User: The target is the GYD domain-containing protein from Rubellimicrobium mesophilum.

Target sequence: MWEDQVMPTFIAQGCWTKDAVQGMTSNPEDRFGPVAELFESLGGRLLHWFMTTGEHDWLIIAEAPSHDVMMAAAAASLAGGGTSDIKTCAAFTAPEAKAIFENAGRVATAFKSPGLR

Starting minibinder: SEEELEAELEAIQEELARLVRQLIEMNANGDDDPEAYRRLLRKIMKAMRKLQRAQARLRAQRRAQQ

In silico complex, binder last:
Amino acid sequence: MWEDQVMPTFIAQGCWTKDAVQGMTSNPEDRFGPVAELFESLGGRLLHWFMTTGEHDWLIIAEAPSHDVMMAAAAASLAGGGTSDIKTCAAFTAPEAKAIFENAGRVATAFKSPGLR
Amino acid sequence: SEEELEAELEAIQEELARLVRQLIEMNANGDDDPEAYRRLLRKIMKAMRKLQRAQARLRAQRRAQQ
């Protein structure tokens, strides 16, 4: 049943709160399992979890039936008090991106940009 | 105060946790009530906005007390 469904891909990024950093330093844990269980409860699936450098502290890649599931996952994370500044975007695989540009190409030749002769 | 903002933040976090549990239960039970689902999502969105504002206020309060 689930093997016949293709779910959209999403990427989410965010930061640790001060309390979360203190907690992880004192009692480190692998966050993949708990986050994966959260997604399973909401009908999605966690693909990857990364700690990141730079502007954000972590990044995940997940499959979910809709952006609503990503919103609910973010809400659950915020409710736990350990995260902040969560941003989510839809992501497209390379074949999906190709199909998107094939559609754009069909209409682009008719569209006149400003300044063309 | 910082103590009041922290209590407000905790209360919103508890509300969000309850709402998310309700959404998980709807999914697990196979509920087929689209209007109830949409109402729950709206409540979650409101609570998330409240949380975001509370987090921002707490950060500002902590900076003012340095």

Advisor: Every structure and every effect on binding described here comes from computation, not experiment.

User: The first design has leucine in place of the binder's Gln13, which touches target Ala79, and valine in place of Met48, which lies against target Met71, Ala74, Ala75 and Leu78. Should it count as gaining binding?

Advisor: No, it is predicted to lose binding, and no reliable bound structure emerges. Valine may be too short to cover methionine's patch, though either substitution could be responsible.

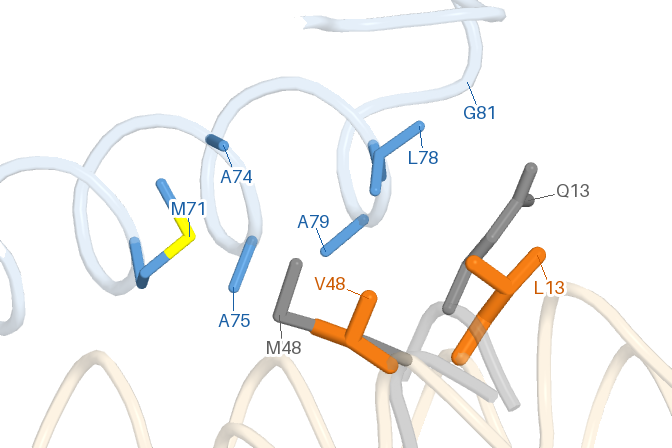
Valine at binder position 48 and leucine at 13 near target Met71, Ala75, Leu78 and Ala79, with old side chains gray, new ones orange and target residues blue. Dashes in these pictures mark polar contacts in a single prediction; some don't hold up in repeat predictions, and the text doesn't count them.

User: With valine in place of Gln13, and tyrosine in place of Met45, which touches target Met71, would binding suffer?

Advisor: Yes, predicted binding suffers, and the docking is uncertain. Branched valine suits a helix less well than glutamine, but its effect cannot be separated from tyrosine's.

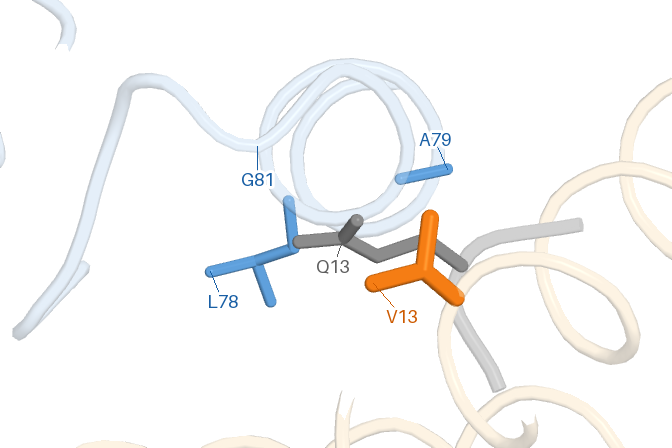
Valine at binder position 13, with target Leu78, Ala79 and Gly81.

User: Would leucine in place of Gln13, with methionine in place of Leu51, which contacts target Leu78, be preferred over the starting design?

Advisor: No, the starting design is predicted to bind better, and the variant has no dependable placement. Each design so far removes Gln13, hinting that its polar side chain matters.

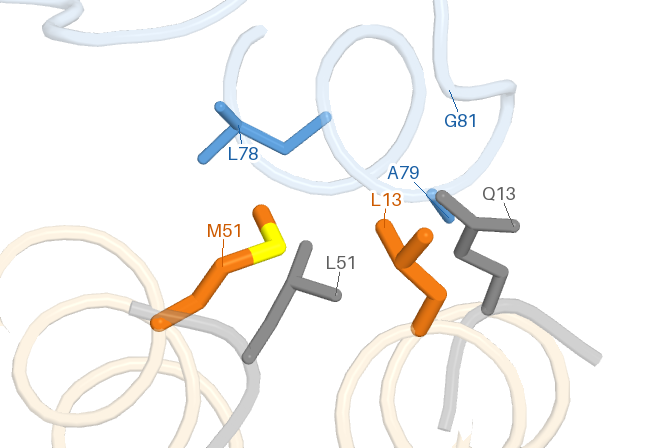
Leucine at binder position 13 and methionine at 51, with target Leu78, Ala79 and Gly81.

User: Take histidine in place of Asn27, which grazes target Ser41 and Leu42, and glutamate in place of Arg62, which has no lasting contact. Is that a gain?

Advisor: Yes, it gains predicted binding and becomes the current lead. His27 rests on target Leu42, and Glu62 forms a salt bridge with target Lys18. The ring's broader surface and the complementary charge could both contribute.

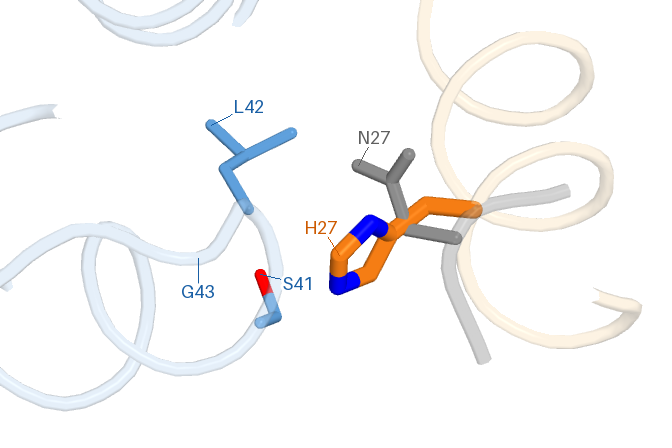
Histidine at binder position 27, with target Ser41, Leu42 and Gly43.

User: Binder Leu16 contacts target Ala79, and Tyr37 brushes target Asp68. Would methionine in place of Leu16 and phenylalanine in place of Tyr37 hurt binding?

Advisor: Yes, predicted binding falls sharply, with no trustworthy complex. Leucine's shape or tyrosine's hydroxyl may be missed.

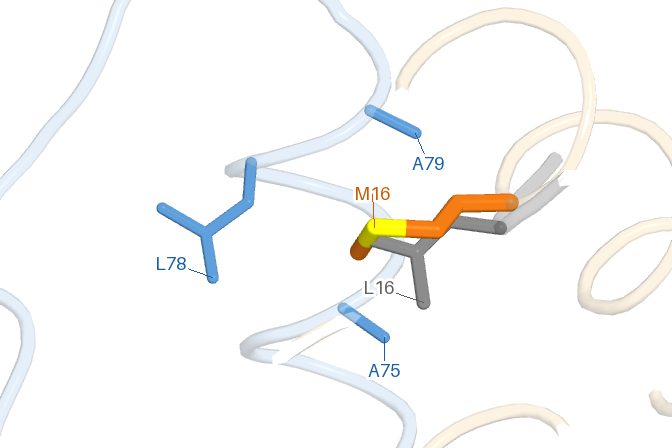
Methionine at binder position 16, with target Ala75, Leu78 and Ala79.

User: Would phenylalanine in place of Leu16, alone, be preferred over the current lead?

Advisor: No, the lead is predicted to bind far better, and the variant finds no convincing fit. This isolates position 16 on the binder's first helix, where a rigid ring probably cannot fit against the target helix around Ala79.

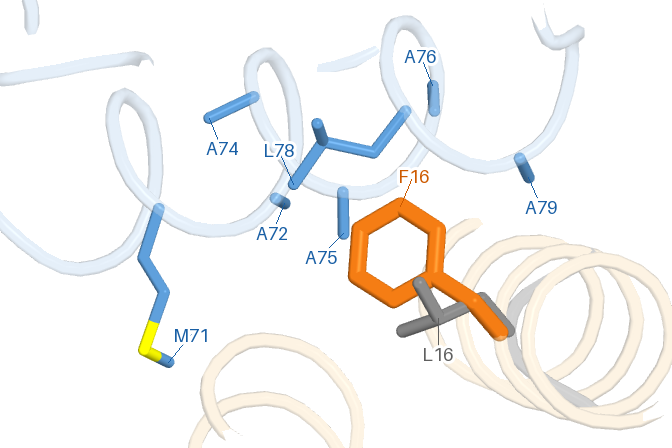
Phenylalanine at binder position 16, overlaid on the earlier pose, near target Ala75, Leu78 and Ala79.

User: Does binding gain from lysine in place of Leu23, which skims target Ala72, and aspartate in place of Glu62, the partner of target Lys18?

Advisor: No, the prediction is about neutral, so the lead stays. Lys23 meets target Ala72 and forms a salt bridge with Asp68, and binder Leu16 picks up target Ala75. The shorter Asp62 hardly reaches Lys18, so one salt bridge may simply be traded for another.

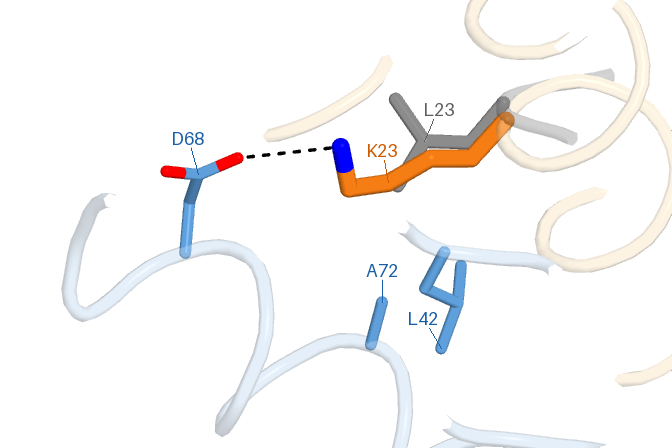
Lysine at binder position 23, with target Leu42, Asp68 and Ala72.

User: Binder Gln52 hydrogen-bonds to the backbone of target Ile86. Would binding suffer with tyrosine in place of Gln52?

Advisor: No, predicted binding improves, making this the current lead. Tyr52 keeps that hydrogen bond and also lies against target Leu78 and Asp85. It likely suits this junction of helix and loop by offering both a nonpolar ring and a polar tip.

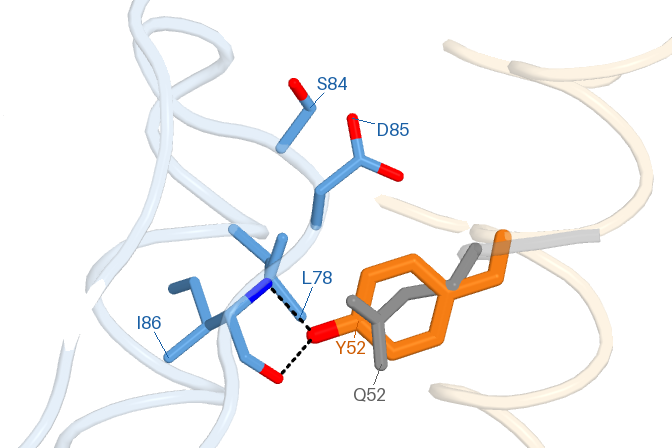
Tyrosine at binder position 52, with target Leu78, Ser84, Asp85 and Ile86.

User: Binder Leu41 contacts target Asp68 and Met71, while Gln55 touches target Ser84 and hydrogen-bonds to the Thr83 backbone. Would phenylalanine in place of Leu41 and histidine in place of Gln55 beat the lead?

Advisor: No, the lead is far ahead in predicted binding, and the variant's position is unresolved. Crowding at 41 or a lost hydrogen bond at 55 could explain it.

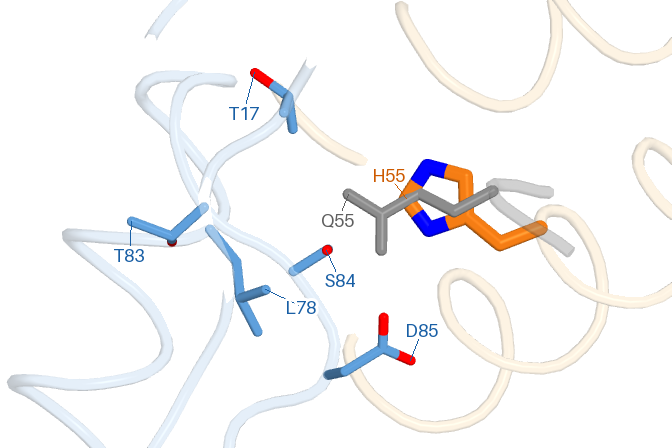
Histidine at binder position 55, with target Thr83, Ser84 and Asp85.

User: Is phenylalanine in place of both Leu16, beside target Ala79, and Gln55, beside target Thr83 and Ser84, a gain?

Advisor: No, it brings a large predicted loss and no credible complex. Phe55 cannot make glutamine's hydrogen bond, but Phe16 is already damaging alone, so this says little about position 55.

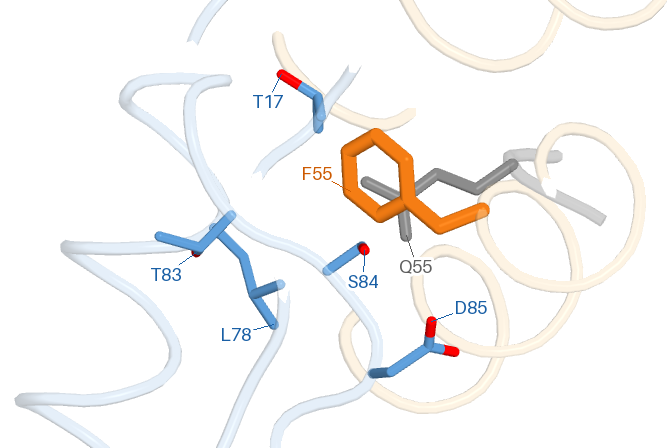
Phenylalanine at binder position 55, with target Thr83, Ser84 and Asp85.

User: Would binding suffer with leucine in place of Met48, on the target's Met71-to-Leu78 patch, and aspartate in place of Tyr52, which contacts target Leu78, Asp85 and Ile86?

Advisor: Yes, heavily, by the prediction, and the binding mode is unclear. Aspartate removes the ring and puts a negative charge near target Asp85, while leucine may lack methionine's reach. Either could be costly.

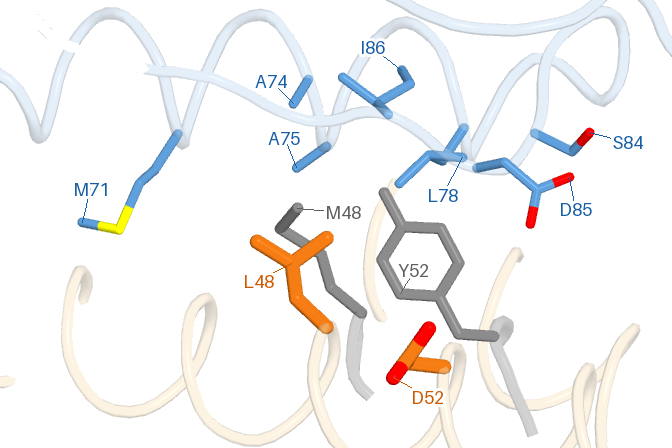
Leucine at binder position 48 and aspartate at 52, with target Met71, Leu78, Asp85 and Ile86.

User: Would phenylalanine in place of Ile24, which touches target Leu42, and histidine in place of Tyr37, at the fringe of target Asp68, be preferred?

Advisor: No, the lead is expected to bind much better. Phe24 contacts target Ser41 and Leu42, while His37 makes no stable contact. These small differences do not explain so large a loss.

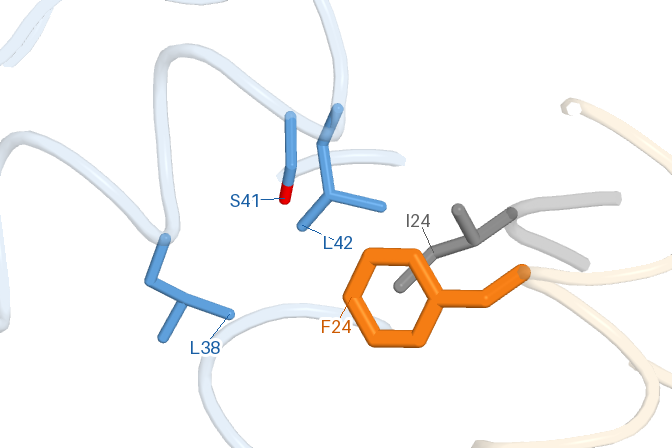
Phenylalanine at binder position 24, with target Leu38, Ser41 and Leu42.

User: Should valine in place of Leu51, against target Leu78, with arginine in place of Ala56, which has no regular contact, count as a gain?

Advisor: Yes, it gains predicted binding and is now the current lead. Val51 still touches Leu78, and Arg56 stays off the interface. Binder Gln13 gains a hydrogen bond to the Leu78 backbone, and Leu16 adds target Ala75 and Leu78. The smaller valine may let the first helix settle closer, though arginine's share is unknown.

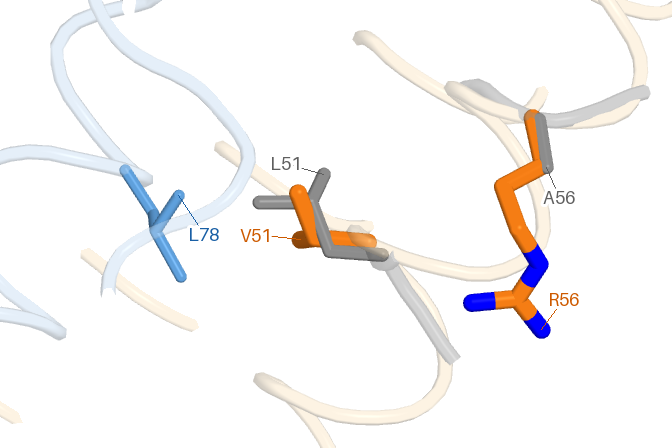
Valine at binder position 51 and arginine at 56, with target Leu78.

User: Would binding suffer with histidine in place of Gln13, which holds that backbone and touches target Ala79, and tryptophan in place of Tyr52, beside target Leu78, Asp85 and Ile86?

Advisor: Yes, the predicted drop is steep, and no reliable arrangement appears. Both original residues hydrogen-bond to the target backbone, and the new rings may misplace their polar groups.

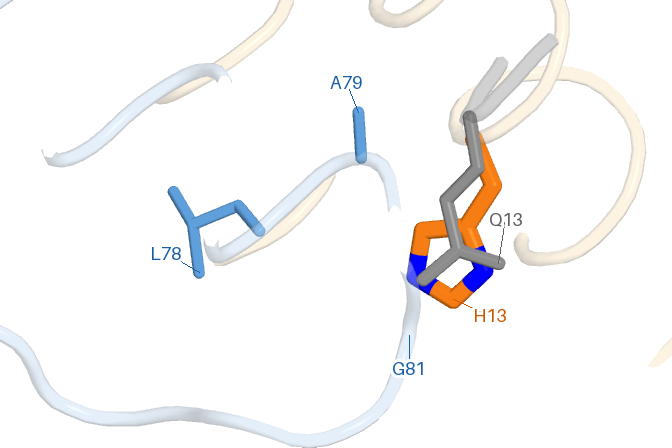
Histidine at binder position 13, with target Leu78, Ala79 and Gly81.

User: Would valine in place of Ile24, on target Leu42, and tyrosine in place of Met45, on target Met71, outdo the lead?

Advisor: No, neither design is predicted to bind better, so the lead stays. Val24 only grazes target Ser41 and Leu42, and Tyr45 keeps the Met71 contact. Tyrosine seems tolerable here, which casts more suspicion on Val13 in their earlier pairing.

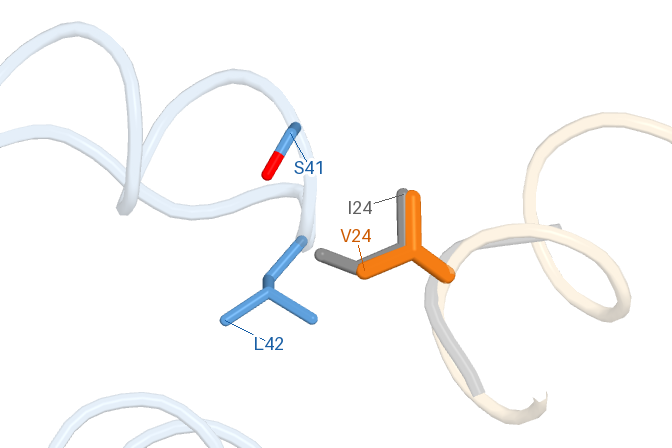
Valine at binder position 24, with target Ser41 and Leu42.

User: Is there a gain from glutamine in place of His27, on target Leu42, and lysine in place of Leu41, on target Asp68?

Advisor: No, predicted binding is about level, and neither is kept. Lys41 forms a salt bridge with Asp68 and touches target Met71, and binder Tyr37 hydrogen-bonds to Asp68. However, Gln27 nearly loses Leu42 and binder Met48 loses Met71, so weaker packing may cancel the polar gains.

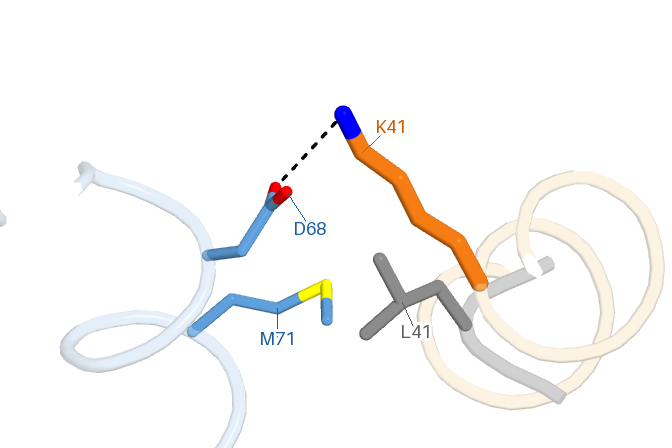
Lysine at binder position 41, with target Asp68 and Met71.

User: Would proline in place of Val51, which contacts target Leu78, hurt binding?

Advisor: Yes, predicted binding suffers greatly. Pro51 no longer holds Leu78, binder Gln13 loses its hydrogen bond, and Leu16 loses target Ala75. Proline lacks a backbone NH and may distort the second helix here, unseating the first as well.

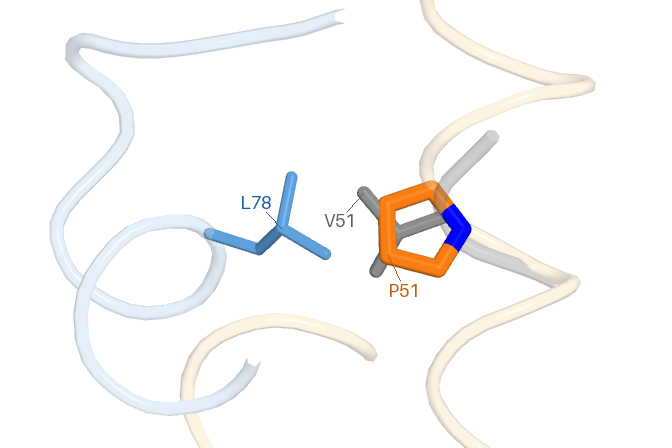
Proline at binder position 51, with target Leu78.

User: Would arginine in place of Leu16, against target Ala75, Leu78 and Ala79, with alanine in place of Leu41, against target Asp68, be preferred?

Advisor: No, the lead's predicted binding is much stronger, and the variant has no settled placement. Arginine probably forces bulk and charge onto a nonpolar patch, while alanine may leave a gap.

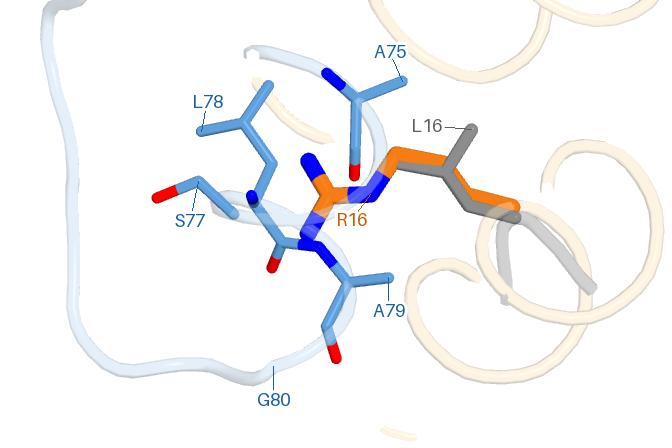
Arginine at binder position 16, overlaid on the earlier pose, near target Ala75, Leu78 and Ala79.

User: Does binding gain from arginine in place of Tyr37, which brushes target Asp68, and proline in place of Met45, on target Met71?

Advisor: Yes, it gains predicted binding and takes the lead. Arg37 only skims target Asp68 and Val69, and Pro45 keeps the Met71 contact. Positive charge near Asp68 might help, but the contacts do not explain the gain, or why this helix accepts proline at 45.

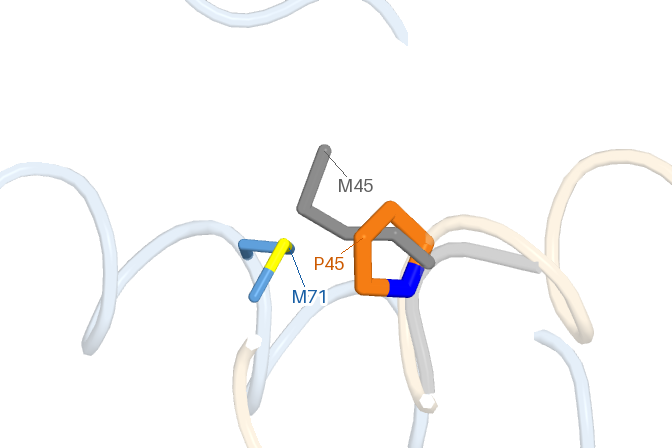
Proline at binder position 45, with target Met71.

User: Which design is best overall?

Advisor: That last one, which carries His27, Arg37, Pro45, Val51, Tyr52, Arg56 and Glu62. It is predicted to bind far better than the starting design, with a confidently modelled interface.

Final sequence: SEEELEAELEAIQEELARLVRQLIEMHANGDDDPEARRRLLRKIPKAMRKVYRAQRRLRAQERAQQ

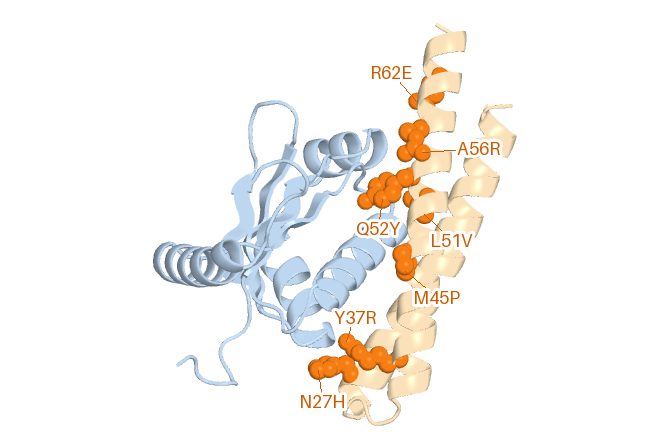
The whole final complex, with the target pale blue, the binder pale orange and side chains that differ from the start as orange spheres.

User: What does this target want from a binder?

Advisor: The predictions favor close nonpolar packing along the target helix from Met71 to Ala79. Binder Leu16 and Val20 cover its alanines, Met48 stretches from Met71 to Leu78, and a compact Val51 meets Leu78. Leu41, Ile44 and Pro45 gather around target Met71, while Ile24 and His27 cover target Leu42.

Around that core, they favor side chains that hydrogen-bond to the target backbone: Gln13 to Leu78, Gln55 to Thr83 and Tyr52 to Ile86. Tyrosine at 52 is the only predicted gain traced to a single substitution. Opposite charges complete the edge, with binder Arg59 pairing with target Asp85, and Glu62, which reaches further than aspartate, with target Lys18.

The clearest things to avoid are phenylalanine at 16 and proline at 51. Every design replacing Gln13, Leu16, Met48, Tyr52 or Gln55 also loses predicted binding, though mostly in pairs that leave the cause open. Designs that add a salt bridge to target Asp68 while giving up contacts elsewhere show no predicted advantage.